The target was a MafI family immunity protein from Actinacidiphila bryophytorum. Its site was a largely helical surface, where small nonpolar side chains and aromatic rings lay among charged residues.

Target sequence: MRKMFEFLRRGDRLAARDRVARRLREANELLAPEHGYGAVAVDTYLVHYRLGEAFDCLVEISGDEEPPRFWSLLGDSLADLTAFPALGVPKAGNAEECRRRRHLSEG

Starting minibinder, 91 residues: DDDDDDDDDDEDYYDEKDPKYNKAVDRLLKLLRKIVLKLIKDKNLSKEIRKKYKEKIKKIILKLIELIKENHGQPYSPEYIERYKKEFKND

Predicted complex (target, then binder):
């Protein structure tokens, strides 16, 4: 195992971490304001970089009326979380629900 | 020799030199998720039980904020702090 590969993989992981954190924060802002406790919980996970758990929270909080951009942001985040499991592994059921909702929202 | 344990994966997100802090944060975040989901998803909660859950969420979040301030010096953003204060005004 070479240190150079570890540095390169670490850099890619940190970039993915930052992308996911930004996307999940934006998705959290799309949640309806009456779910303030849910949005605060997601923000708390994001501050601690618990990205898989933040993703799970967003899927579990979501209703039937989330805009297509909400699911697009979650789907893009899921791709990074799948590529870098060290960032946090979403529950399989939530990942599947996210893929289904994204596909339906795109038509 | 290349047996990478899962133990190394989580330390990039915390102060890996303070296991007591990391354990406290983990416990509080797990409890927070359970209570928030119960409050949002369970439409049959009594008014009294809902009030108890809201107070518990408030206490958990305040404790998390204090733990970060005491151990890492990286405060939550001003916007985050204001959202918590607005959402949990009950002193």
């Amino acid at each position: 195992m070479r240190k150079m590969f570890e540095f390169l993989r670490r850099g890619d992981r940190l970039a993915a971490r930052d992308r996911v954190a930004r996307r999940l924060r934006e998705a959290n802002e799309l949640l309806a304001p009456e779910h303030g406790y849910g949005a605060v919980a997601v923000d708390t996970y994001l501050v601690h970089y618990r990205l898989g758990e933040a993703f799970d929270c967003l899927v579990e909080i979501s209703g039937d009326e989330e805009p297509p951009r909400f699911w697009s942001l979650l789907g893009d985040s899921l791709a990074d979380l799948t590529a870098f499991p060290a960032l946090g592994v979403p529950k399989a059921g939530n990942a599947e629900e996210c893929r289904r909702r994204r596909h339906l929202s795109e038509g | 020799d290349d047996d990478d344990d899962d133990d190394d994966d989580d330390e990039d997100y915390y102060d890996e030199k303070d296991p007591k802090y990391n354990k406290a944060v983990d416990r509080l975040l797990k409890l927070l998720r359970k209570i928030v989901l119960k409050l949002i998803k369970d439409k049959n909660l009594s008014k009294e039980i809902r009030k108890k859950y809201k107070e518990k969420i408030k206490k958990i979040i305040l404790k998390l904020i204090e733990l970060i301030k005491e151990n890492h010096g990286q405060p939550y953003s001003p916007e985050y702090i204001e959202r918590y204060k607005k959402e949990f005004k009950n002193d």

Structures and outcomes alike were computed, with a predicted interface's score standing in for experiment. Each mutant was compared with the incumbent, the best design so far. Residues are the binder's unless assigned to the target.

## Asp12Phe and Ile40Val

Loop residue Asp12 formed a salt bridge with target Arg10, and Ile40 in helix 1 rested against target Ile61. The score hardly distinguished this mutant from the start, which stayed the incumbent. Phe12 found no stable partner and Val40 only grazed target Ile61, suggesting that neither original contact was essential.

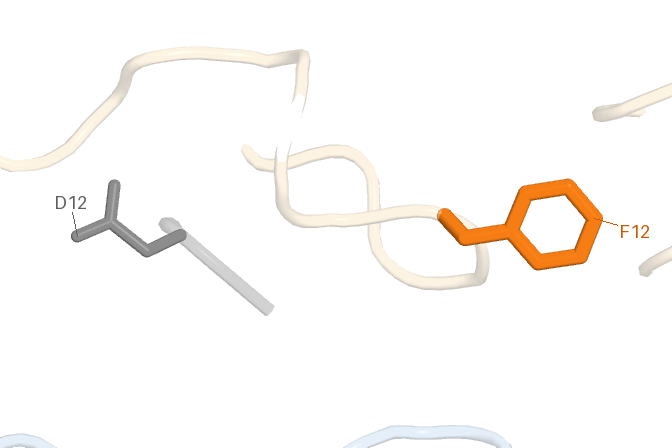
Asp12Phe, with the old binder overlaid on the new pose, the old side chain gray, the new orange, and no target residue (blue elsewhere) near enough to draw. The close-ups each come from a single predicted structure, whose polar contacts are dashed; the text follows the consensus of the predictions, so the two can differ.

## Leu32Pro and Ile61Arg

Leu32 in helix 1 lay against target Ala41 and Thr44, while Ile61 in helix 2 brushed target Val40. The mutant was inferior by the score. It could not be placed reliably; proline may have disrupted the helix, or arginine put charge in nonpolar surroundings.

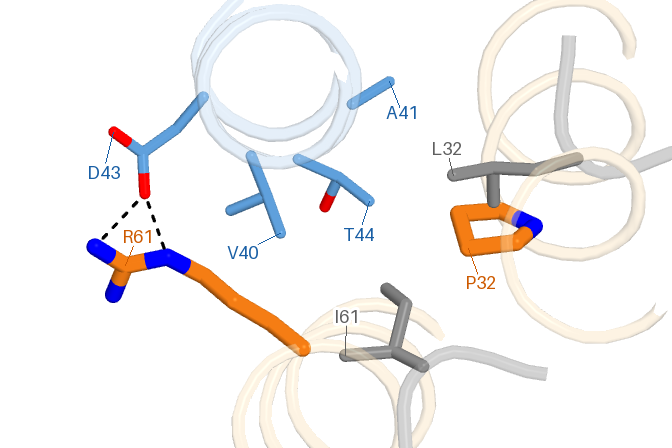
Leu32Pro and Ile61Arg beside target Val40, Ala41, Asp43 and Thr44.

## Tyr21Glu and Arg33Ala

In helix 1, Tyr21 just reached target His48, while Arg33 leaned on target Tyr45 and paired with target Asp56 and Glu60. The score was essentially unmoved, and the incumbent stayed. Glu21 held no contact and Ala33 lost the salt bridges, a cost perhaps offset by relieving repulsion from target Lys91.

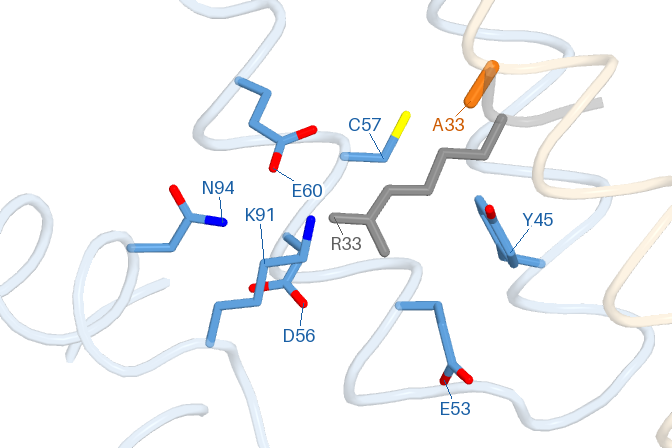
Arg33Ala with target Tyr45, Asp56, Glu60 and Lys91.

## Tyr13Ile and Leu32Arg

Loop residue Tyr13 touched target Arg17, Tyr49 and Leu87, and Leu32 covered target Ala41 and Thr44. These changes were expected to hurt. No dependable pose emerged. Arginine plausibly suited that small, uncharged patch poorly, though losing the tyrosine ring could also have mattered.

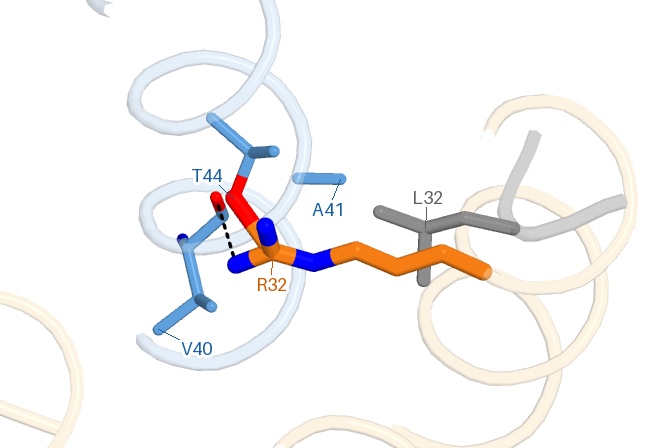
Leu32Arg beside target Val40, Ala41 and Thr44.

## Val25Thr and Tyr84Trp

Val25 in helix 1 packed against target His48, and Tyr84 in helix 3 skimmed target Val40. Superior by the score, this mutant became the incumbent. The pose shifted, with Trp84 settling onto target Val40 and Thr25 only grazing the histidine. The larger ring probably covered the valine better, although neither change was tested alone.

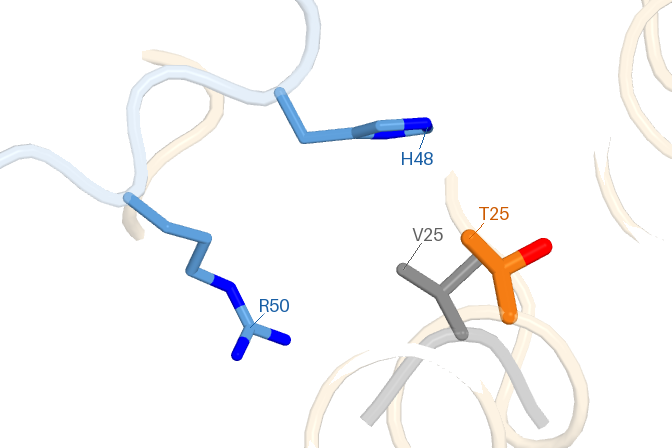
Val25Thr near target His48 and Arg50.

## Leu29Ser and Tyr80Ser

Leu29 in helix 1 contacted target Tyr45, His48 and Arg50. Tyr80 in helix 3 lay across target Val40, Asp43 and Thr44, hydrogen-bonding to the last. The pair was expected to help, and both were carried forward. Ser29 still met target Tyr45, Ser80 hydrogen-bonded to target Asp43, and Tyr21 gained a hydrogen bond to target His48. The binder had shifted, perhaps because smaller side chains let its helices seat differently.

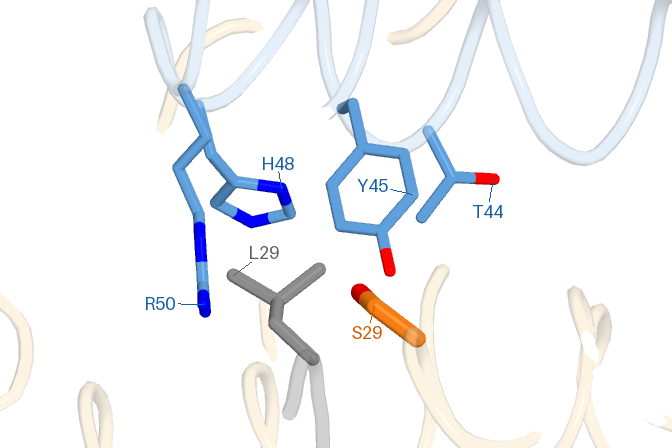
Leu29Ser among target Thr44, Tyr45, His48 and Arg50.

## Asp10Glu and Gln74Tyr

Both positions lay in loops, Asp10 without a regular partner and Gln74 lightly touching target Arg25, Val47 and Tyr49. The mutant was far inferior by the score. Its placement was uncertain, and those sparse original contacts did not explain the loss.

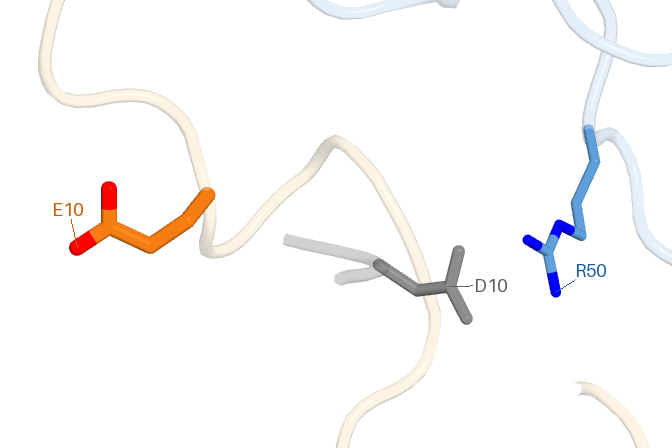
Asp10Glu near target Arg50, with the mutant overlaid on the earlier pose.

## Asp12Phe and Ser77Leu

Asp12 now grazed target Arg13, while Ser77, in another loop, had no consistent contact. The changes were expected to hurt considerably. Phe12 brushed target Arg13 and Arg17, Leu77 engaged nothing, and Tyr76 lost its hold on target Asp43 and Thr44. Leucine may have disturbed its neighbor, since Asp12Phe had been tolerated earlier, albeit in another background.

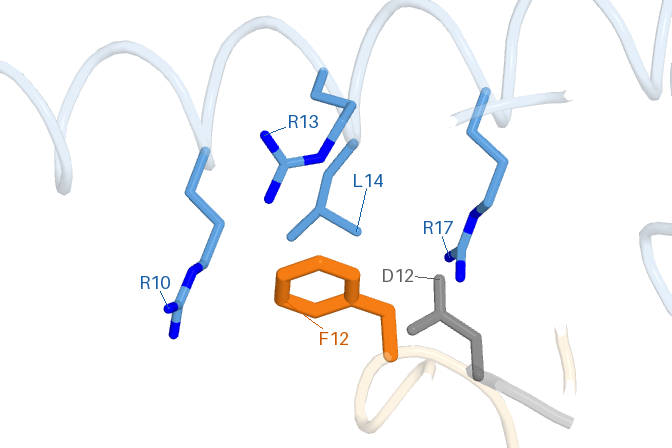
Asp12Phe with target Arg10, Arg13, Leu14 and Arg17, the old binder overlaid on the new pose.

## Leu32Tyr and Ile40Thr

Leu32 sat on target Val40, Ala41 and Thr44, and Ile40 on target Ile61. By the score, the result was markedly inferior. Tyr32 hydrogen-bonded to the backbone of target Tyr37, but Leu39 lost its packing on that residue, and Thr40 scarcely reached target Ile61. Extra bulk at 32 or polarity at 40 could have been responsible.

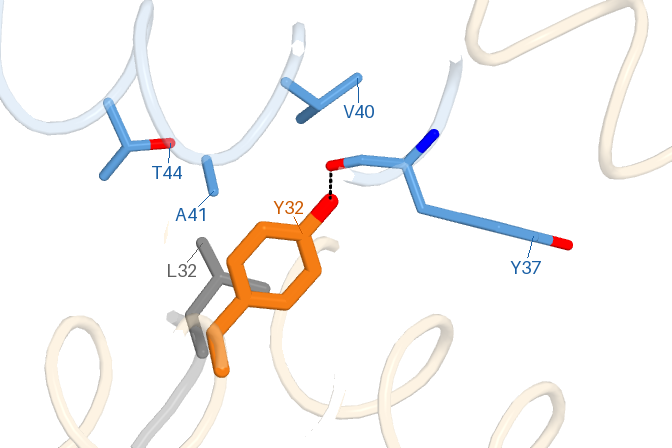
Leu32Tyr beside target Tyr37, Val40, Ala41 and Thr44.

## Asp26Tyr and Ile68Leu

Asp26 in helix 1 made a salt bridge with target Arg50, and Ile68 in helix 2 touched target His48. Replacing both was expected to hurt badly. In a shifted pose, Tyr26 met the histidine while Leu68 and Tyr21 lost it. The new ring apparently could not make up for the charge pair and the original packing.

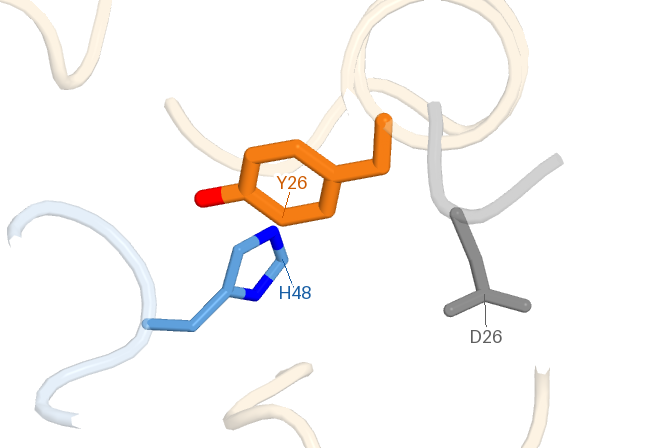
Asp26Tyr near target His48, with the old binder overlaid on the new pose.

## Arg33Asn and Leu39Phe

Arg33 lay along target Tyr45 and Cys57 and paired with target Glu60; Leu39, also in helix 1, touched target Tyr37. This mutant proved far inferior by the score and had no trustworthy pose. The earlier tolerance of Ala33 pointed toward crowding by phenylalanine or asparagine's poor helix propensity, though the arginine might have mattered more by now.

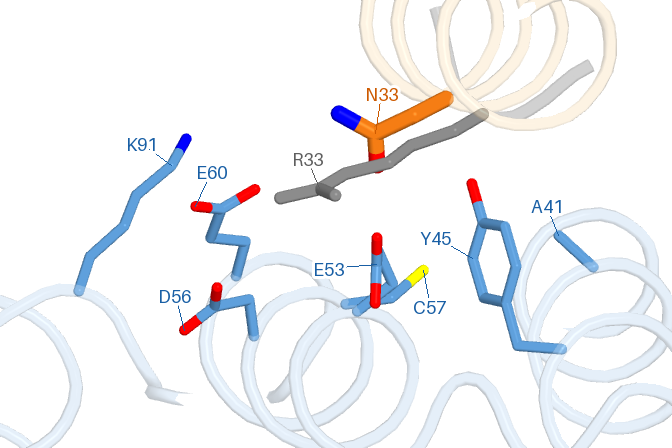
Arg33Asn with target Tyr45, Cys57, Glu60 and Lys91.

## Ser29Arg and Glu87Ala

Ser29 contacted target Tyr45, and Glu87 in helix 3 contacted target Gly36. Together the changes were expected to hurt greatly. Ala87 kept its contact, while Arg29 hydrogen-bonded to target His48, which Tyr21 and Thr25 left as the pose moved. Crowding and repulsion from nearby target Arg50 were plausible causes.

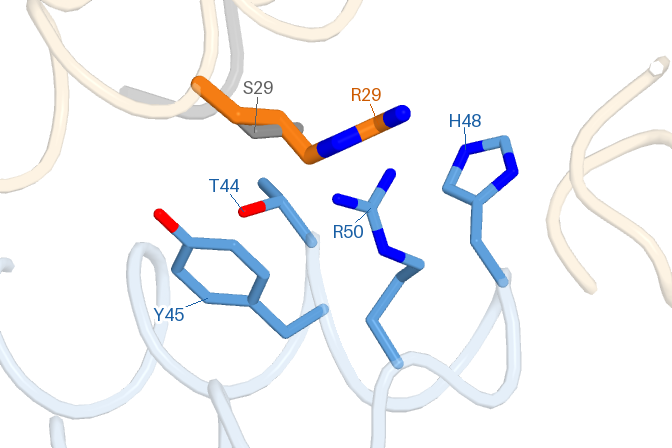
Ser29Arg among target Thr44, Tyr45, His48 and Arg50.

## Asn22Val and Ile40Leu

Asn22 in helix 1 had no lasting target contact, and Ile40 still rested on target Ile61. The mutant was superior by the score and replaced the incumbent. Val22 remained off the interface and Leu40 kept the packing, while Lys41 gained contact with target Ile61 and a hydrogen bond to the backbone of target Ser62. Leucine's shape may have seated this stretch better, though Val22 could have contributed indirectly.

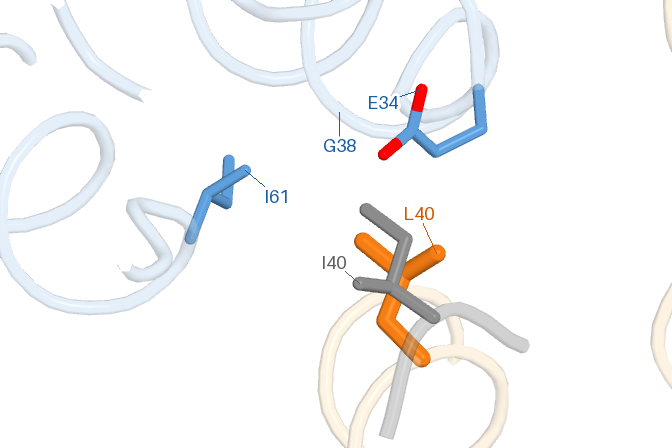
Ile40Leu near target Glu34, Gly38 and Ile61.

## Lys54Arg and Arg83Tyr

Lys54 in helix 2 lay against target Tyr37, and Arg83 in helix 3 hydrogen-bonded to the backbone of target Asn28 and Leu31. The score rated this mutant far inferior. Arg54 preserved its contact, but Tyr83 exchanged those bonds for packing on target Gly36. Tyrosine probably could not match arginine's ability to bridge backbone carbonyls.

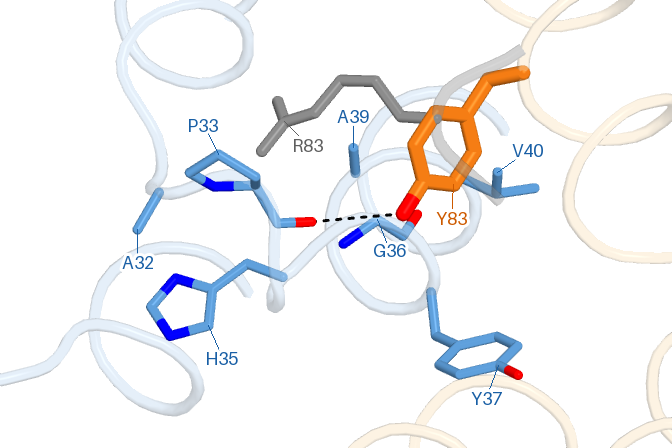
Arg83Tyr beside target Ala32, Pro33, His35 and Gly36.

## Ile57Val and Gln74Met

Ile57 in helix 2 touched target Tyr37, and Gln74 touched target Val47. These changes were expected to hurt substantially. Val57 retained its partner, Met74 did not, and Val36 slipped off target Ala41. With the earlier tyrosine result, this hinted that the loop preferred glutamine, though neither mutant isolated it.

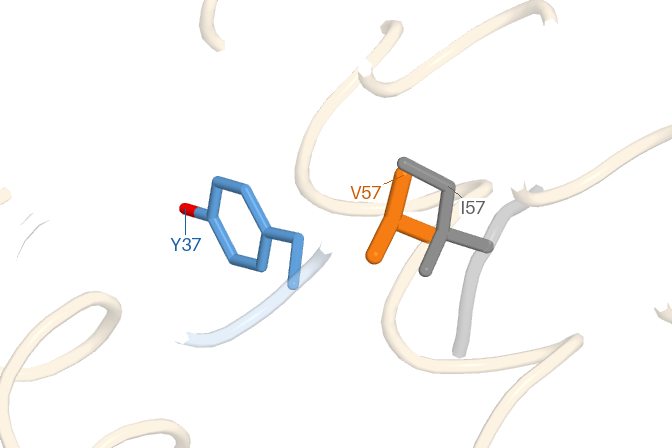
Ile57Val next to target Tyr37.

## Asp12Phe and Lys69Glu

Neither Asp12 nor Lys69 in helix 2 now contacted the target consistently. The mutant came out far inferior by the score. Phe12 reached target Leu14, while Ser77 lost a backbone hydrogen bond to target Asp43 and Lys41 left target Ile61. These scattered differences did not readily explain so large a drop.

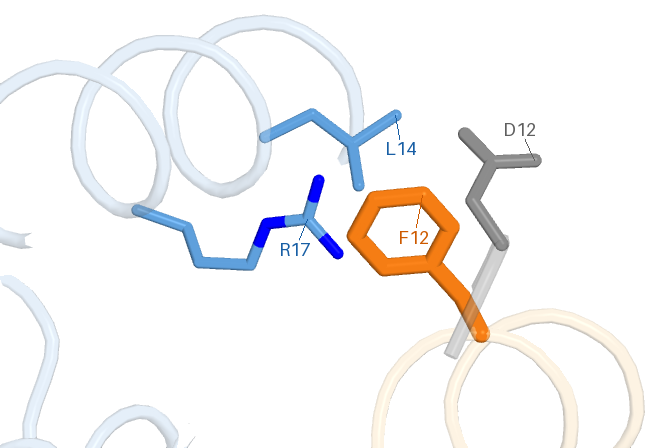
Asp12Phe near target Leu14 and Arg17.

## The final design and the target's preferences

The best design came from the Asn22Val and Ile40Leu mutant, which also carried Val25Thr, Tyr84Trp, Leu29Ser and Tyr80Ser. It was far superior to the start by the score, with a confidently predicted interface.

Final sequence: DDDDDDDDDDEDYYDEKDPKYVKATDRLSKLLRKIVLKLLKDKNLSKEIRKKYKEKIKKIILKLIELIKENHGQPYSPESIERWKKEFKND

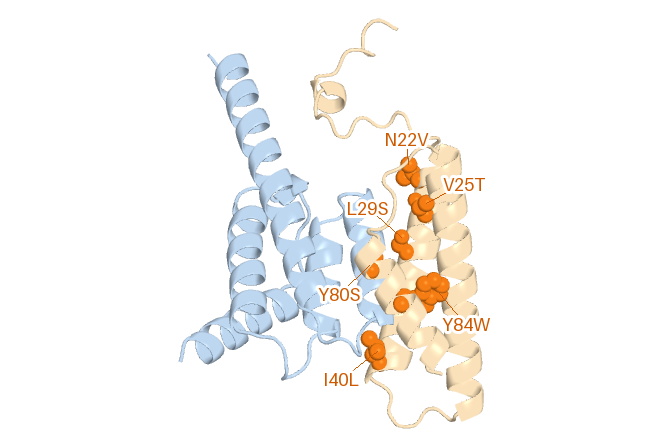
The final complex, with the target pale blue, the binder pale orange and side chains differing from the start as orange spheres.

The predictions favored nonpolar cover for target Tyr37, Val40 and Ala41, supplied chiefly by binder Leu32, Val36, Leu39, Ile57 and Trp84, with Leu37 and Leu40 against target Ile61. They favored small serines at 29 and 80, and Tyr21, Thr25 and Ile68 around target His48. Polar contacts completed the interface: Asp26 to target Arg50, Tyr76 and Ser77 to target Thr44 and Asp43, and Lys41 and Arg83 to the target backbone.

The predictions disfavored mutants with proline, arginine or tyrosine at 32, arginine at 29, or the tested replacements of Asp26, Gln74 and Arg83. Because every change came paired, these preferences remained inferences, but a new contact was repeatedly not enough when established ones were lost.